The site on the DUF4920 domain-containing protein from Taibaiella posed a problem of mixed chemistry. Its strands, loops and helices set acidic and basic side chains beside aromatic and aliphatic ones, so a binder had to cover nonpolar surface without burying charges that lacked partners.

Target sequence: MMKKIILCSLLSASFGVVPAMAQTATAVSQAKVYGTVAPPVKPYSTHRLATIMQGQQSATLQLVGMAKEVCQKEGCWMTVGMDKRDGYDVLVKVKDHAFVLPKDITGRQVVVSGVVTQKTLSVAEQKHYLEDAGASREAIAKITEPKQVYEMEAVGVAVN

Starting binder, a 124-residue nanobody: QVQLVESGGGLVQPGGSLRLSCAASGFTLSFPTMGWFRQDPGKEREFVAALLVIYRLTAYADSVKGRFTISRDNAKNTLYLQMNNPKPEDTAVYYCARRGEFRMSPRPEKYDYWGQGTQVTVSS

Here is the predicted structure of the unmutated complex.
């Protein structure tokens, strides 16, 4: 007889105490929305990250900028930056591959919800990139200081 | 459609300078790994320089370090190779190339988009 105590596992599936609010982000925007958009907050332009990230390793925020490049393979990353200013591009990766970015959004404004991390690219990491490129030991030895970069894991993206 | 178009090649005297340009269309230069390669007739393409844009890292072949500089102008969507103090052995067809990964490489087969090349001739 199959009484399934397994029906009790359905009761454990009623762990539906999972907050439903994570699933309704698409109702609040005219823009096409991918993933989950956090409650309304004031988004920051990418050029502001150095100031915002002072004294902290990570921050939950919304980032606004122009989509510069989008991964043409699987749509799992993009770069977001300023329209006409160099040096403020941020690598945005889709958290846990939870959604796919449209591949045709280069040049469009995006609002990205998620966690920005301030990453120190260590001397060793920089040396590995140069080693992969076949650089000489003398050139690699000139890498003596770490470099600050910002990366973001996105839980949601709104494309305007 | 992705296109890369090199220009600025020509004849240059040893010890002079020349700047090669690579105009990109169909994508921006804000992210991808970009590179310069060169080729003598009958040989494989040889690595010259690469730029890992998001981390602002550059790498150069030993044969050109200290003399060549890779750079970009994002507003013009153009990659450059500044060639200072060229030598006769720098004579080659120069190609710009793009790699869709976050890593520079000296191996030409890792790059998936190429220009048609521009000839540089260094005379004596």

None of these binders was made or assayed, and all structures and binding effects are predictions. Numbering runs sequentially along each chain and follows no antibody scheme. Each design was built on and compared with the parent, the best sequence up to that point.

Design 1 made the change P32M in CDR1, where the proline had no steady contact with the target. Predicted affinity decreased sharply, and the binder could not be placed with confidence. Direct contacts did not explain the loss, though proline's restricted backbone may have held the loop in shape.

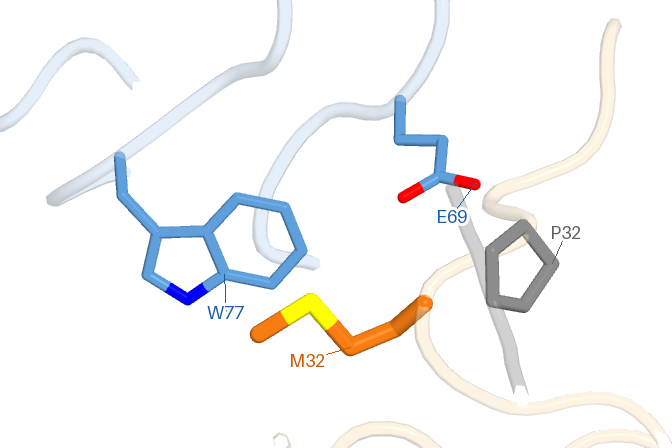
P32M with target Glu69 and Trp77, showing the old side chain in gray, the new one in orange and target residues in blue. Each close-up shows one of several predicted models, with close polar atoms joined by dashes; the text follows the consensus of the predictions, so the two can differ.

Design 2 carried S30N, at a CDR1 serine that lay against target Lys68. The change decreased predicted affinity. Asparagine kept that contact and added a hydrogen bond to target Asp89, so the contacts alone gave no reason for the decrease. Possibly the larger amide fitted less comfortably than a hydroxyl.

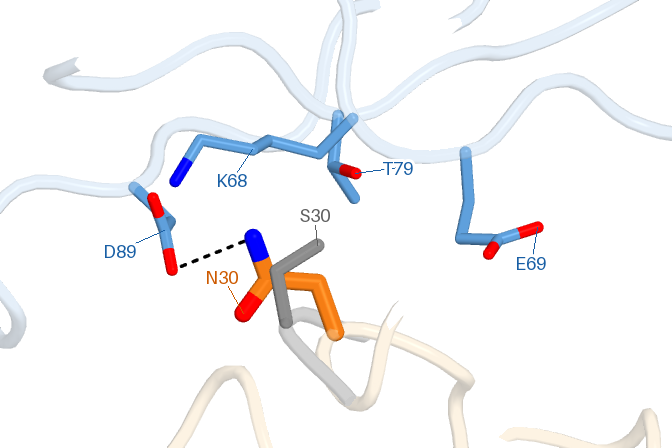
S30N with target Lys68, Glu69, Thr79 and Asp89.

In design 3, R103P replaced a CDR3 arginine that rested against Asp132, on a target helix, and formed a salt bridge with it. A large decrease in predicted affinity followed, and no reliable binding mode emerged. Proline removed the charge and constrained the backbone, and either could have mattered.

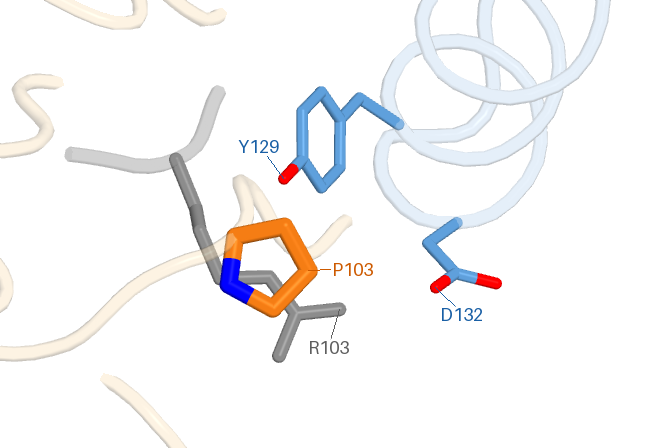
R103P with target Tyr129 and Asp132.

Design 4 introduced L57F in CDR2, where leucine touched the target's helical residues Gln126 and Tyr129. Predicted affinity decreased. The modelled complex was too uncertain to assign new contacts, but a rigid ring may have suited the helix surface less well than a branched aliphatic chain.

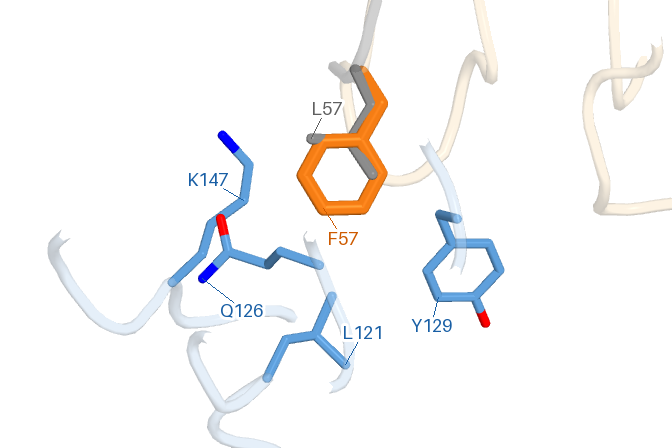
L57F with target Leu121, Gln126, Tyr129 and Lys147.

P106R, in design 5, exchanged a CDR3 proline that sat against target Ala133. Here predicted affinity decreased, and the binder's position was unresolved. Alanine's methyl group offers nothing to a long, charged side chain, and the proline may also have steadied the loop.

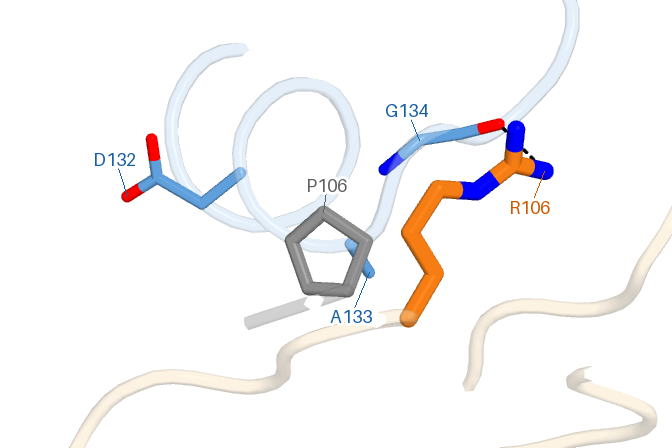
P106R with target Asp132, Ala133 and Gly134.

Design 6 returned to the arginine paired with target Asp132, this time as R103L. Predicted affinity decreased greatly, with no dependable model of the complex. Since leucine lacks proline's backbone constraint, the shared loss of the salt bridge was the simplest reading of both changes.

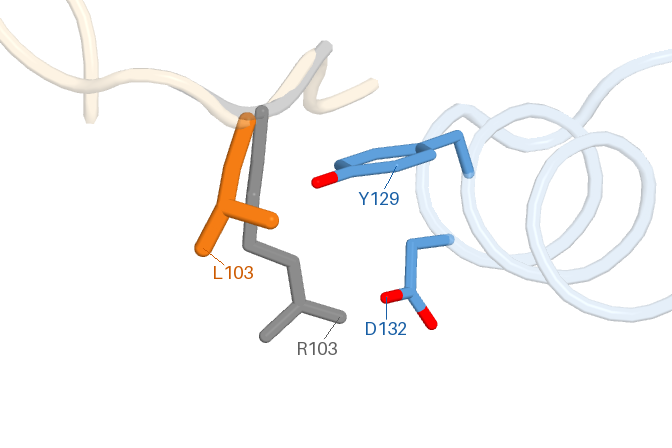
R103L with target Tyr129 and Asp132.

Design 7 made F31G, removing a CDR1 ring that lay against Glu69 on a target strand. Predicted affinity increased greatly, and this design became the parent. The backbones of binder Gly31 and Ser30 now hydrogen-bonded to Glu69, binder Arg98 formed a salt bridge with it, and Ser30 gained a hydrogen bond to target Thr79. Binder Thr28 lost its hydrogen bonds to Glu69, and binder Asn74 lost its bond to target Asp86. Glycine's small size and flexibility probably let the loop resettle, giving the carboxylate polar partners in place of a nonpolar ring.

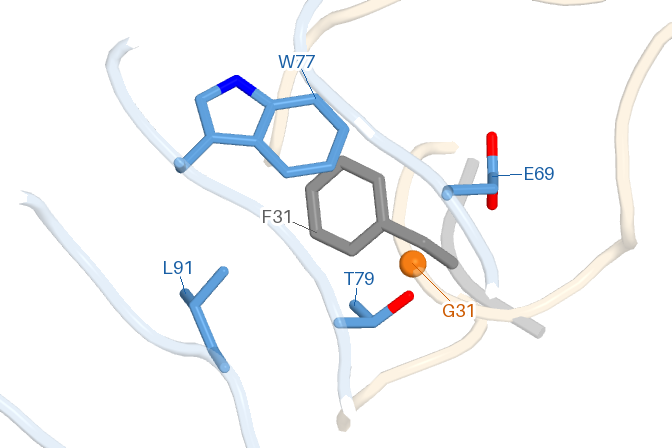
F31G with target Glu69, Trp77, Thr79 and Leu91.

Design 8 added M104F in CDR3, where methionine contacted target Tyr129. The result was a decrease in predicted affinity, although phenylalanine reached target Leu130, Asp132 and Ala133 as well as Tyr129. The wider contact did not explain this, but the ring may have crowded the helix or shielded Asp132 from water.

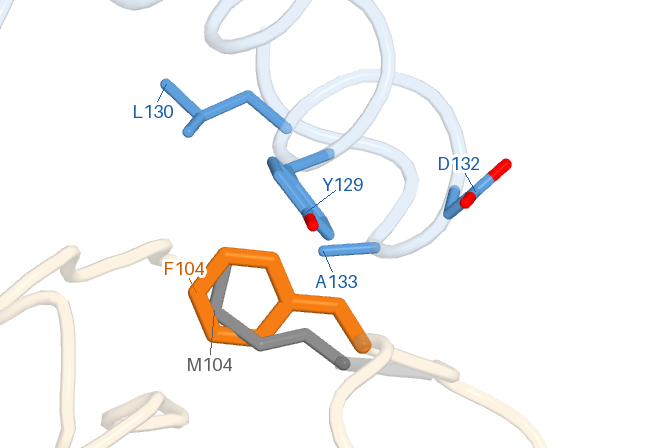
M104F with target Tyr129, Leu130, Asp132 and Ala133.

In design 9 the change was S30D. The parent's serine lay against target Lys68, Glu69 and Thr79, hydrogen-bonding to Glu69 through its backbone and to Thr79 and Asp89 through its hydroxyl. Predicted affinity decreased steeply. Aspartate only grazed target Glu69 and Trp77, and the interface shifted, with binder Thr28 leaving target Lys68 and binder Asn74 leaving target Asp86. Repulsion from Glu69 and Asp89 was the likely cause.

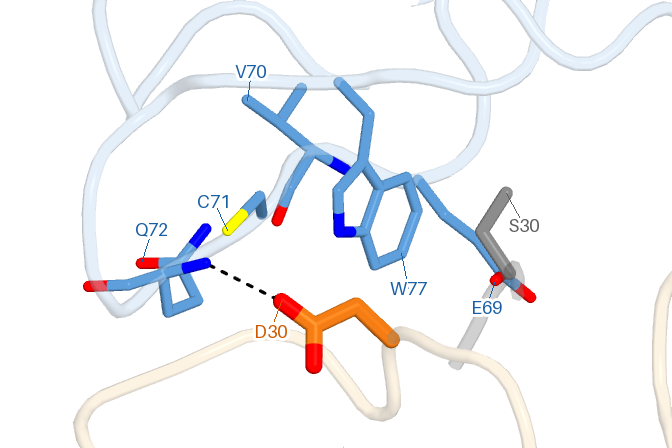
S30D with target Glu69, Val70, Cys71, Gln72 and Trp77, with the old binder overlaid on the new pose.

Design 10 carried L57Y, at the leucine touching target Gln126 and Tyr129. There was a large decrease in predicted affinity, and the binding geometry was uncertain. Together with L57F, this suggested that aromatic rings fitted poorly here. The two changes had different parents, so the larger loss could not be assigned to tyrosine's hydroxyl.

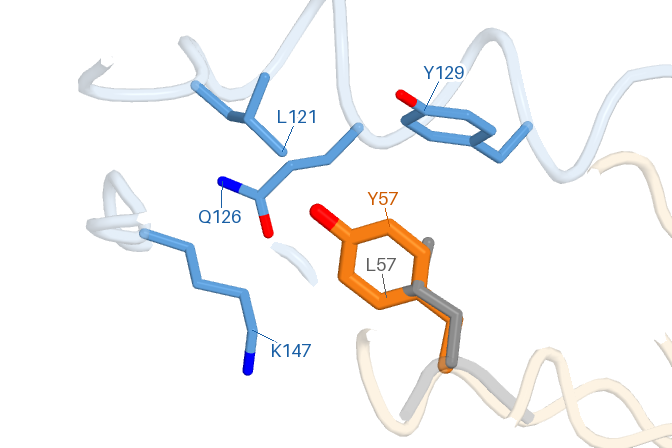
L57Y with target Leu121, Gln126, Tyr129 and Lys147.

S30T, in design 11, added a methyl group to the serine that hydrogen-bonded to target Glu69, Thr79 and Asp89. Predicted affinity was essentially unchanged, and the parent was kept. Threonine preserved the backbone bond to Glu69 and the bond to Thr79, while trading the bond to Asp89 for another to Glu69. A small, neutral side chain with a hydroxyl appeared to suit this position better than an amide or a carboxylate.

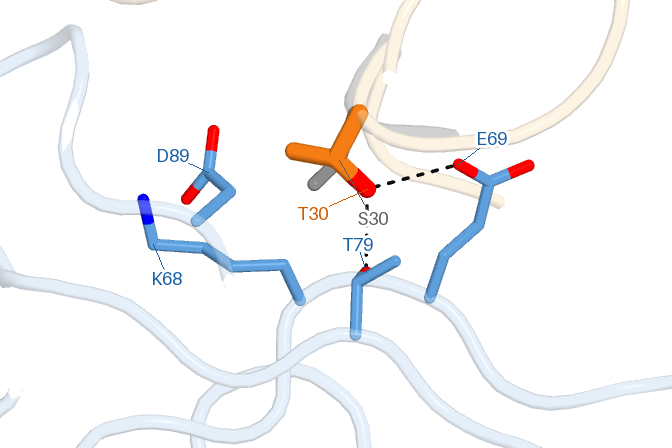
S30T with target Lys68, Glu69, Thr79 and Asp89.

Design 12 made Y55R in CDR2. The tyrosine nestled against target Leu121, Tyr129, Val149 and Glu151, and hydrogen-bonded to that glutamate. Predicted affinity decreased sharply. Arginine kept the nonpolar neighbours, formed a salt bridge with Glu151 and made a backbone hydrogen bond to target Lys147, while binder Glu101 lost its salt bridge to target Lys73. The new ion pair probably could not repay the cost of losing the ring and partly burying a charge.

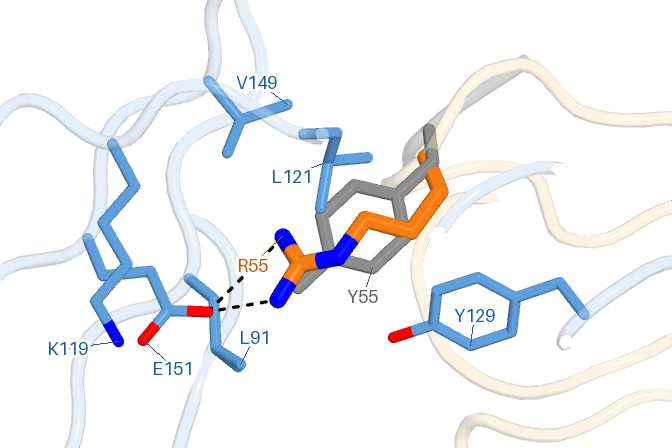
Y55R with target Leu91, Lys119, Leu121, Tyr129, Val149 and Glu151.

In design 13, F27R replaced a CDR1 phenylalanine resting on target Glu69. This decreased predicted affinity. Despite the nearby acid, arginine found no lasting partner. The hydrogen bond from binder Ser30 to target Thr79 was among the contacts lost, as was the salt bridge from binder Arg72 to target Asp86. The ring may have supported the conformation of CDR1.

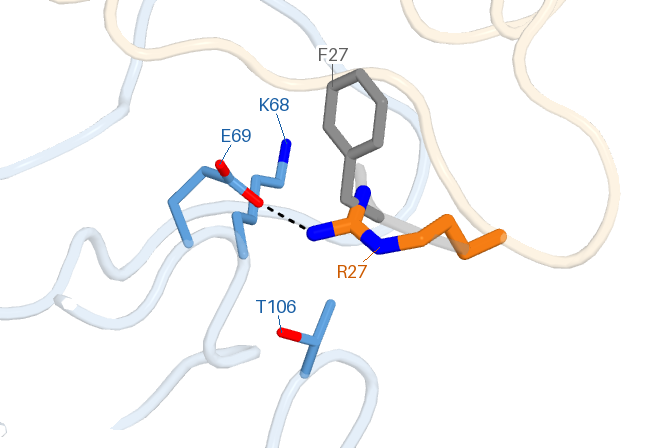
F27R with target Lys68, Glu69 and Thr106, with the old binder overlaid on the new pose.

Design 14 introduced T58N at a CDR2 threonine that only brushed target Leu130. Predicted affinity stayed about level, and the change was not carried forward. Asparagine made the same marginal contact, suggesting that neither side chain contributed much.

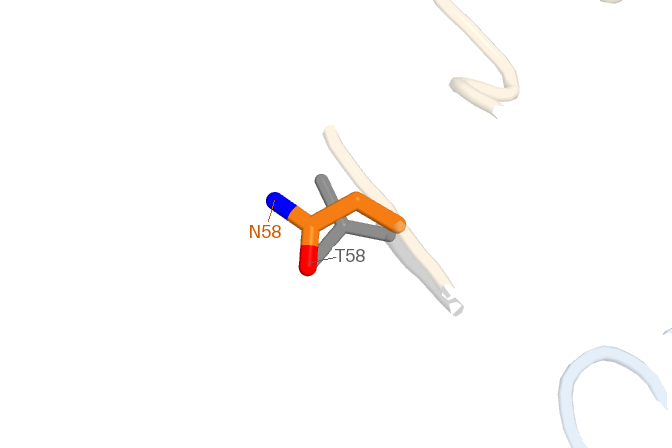
T58N, with no target residue near enough to be drawn.

Design 15 carried T28R in CDR1, where threonine lay against target Lys68. Predicted affinity increased, making this the new parent. Arginine contacted target Lys68 and Thr106, made a backbone-to-backbone hydrogen bond with Lys68, and reached Asp83 in a target loop, forming a salt bridge and a hydrogen bond to its backbone. In the binder framework, Arg72 gained a salt bridge with target Asp89, and Asn74 gained hydrogen bonds to target Lys68 and the Met82 backbone. These gains apparently outweighed the like charge of Lys68 nearby and the loss of binder Glu101's pairing with target Lys73.

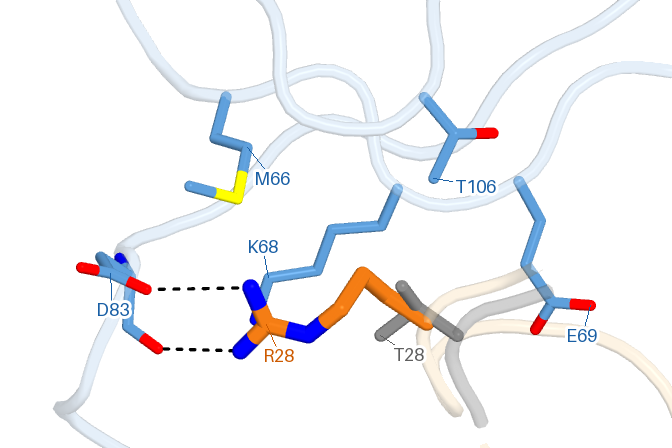
T28R with target Met66, Lys68, Glu69, Asp83 and Thr106.

Design 16 made S105K in CDR3, where serine lightly touched target Asp132 and Ala133. The change increased predicted affinity and was kept. Lysine lay against Asp132, though no salt bridge was seen. Binder Leu57 gained contact with target Leu130 as binder Met104 lost it, and binder Lys65 exchanged a salt bridge with target Glu138 for contact with target Ser136. Closer packing and added positive charge near Asp132 plausibly helped.

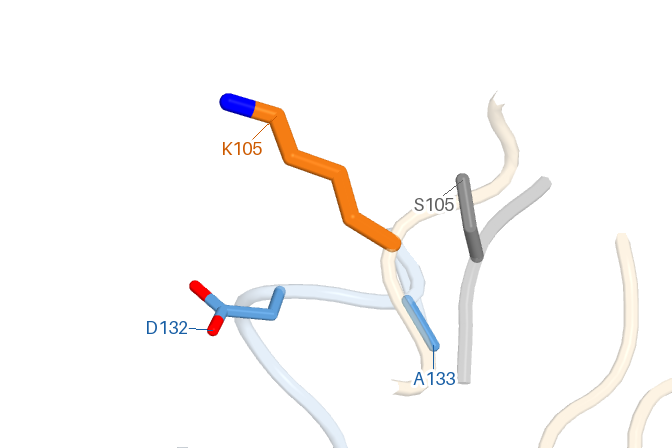
S105K with target Asp132 and Ala133.

The best design overall was design 16, T28R+F31G+S105K. Its predicted affinity was greatly increased over the start, and its interface was modelled with confidence.

Final sequence: QVQLVESGGGLVQPGGSLRLSCAASGFRLSGPTMGWFRQDPGKEREFVAALLVIYRLTAYADSVKGRFTISRDNAKNTLYLQMNNPKPEDTAVYYCARRGEFRMKPRPEKYDYWGQGTQVTVSS

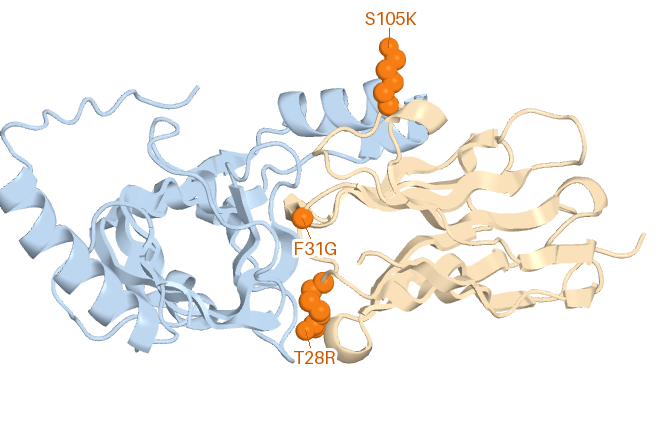
The whole final complex, with the target in pale blue, the binder in pale orange and the side chains that differ from the start as orange spheres.

For this target, the predictions favored a CDR1 that could bring its backbone to target Glu69. That meant glycine in place of the ring at binder position 31, serine or threonine at 30, and Phe27 and Pro32 retained, probably for loop shape. They also favored long, positive side chains within reach of exposed acids, with binder Arg28 at target Asp83 and binder Lys105 at target Asp132. Binder Arg103 was best kept too, although its starting salt bridge was not among the final contacts.

On the nonpolar surface, the predictions favored aromatic Tyr55 of the binder against target Leu121, Tyr129 and Val149, and the binder's non-aromatic Leu57, Met104 and Pro106 along the target helix. They argued against an acid or amide at binder position 30, aromatic rings at 57 or 104, and arginine at 27, 55 or 106, even where a target acid lay close by.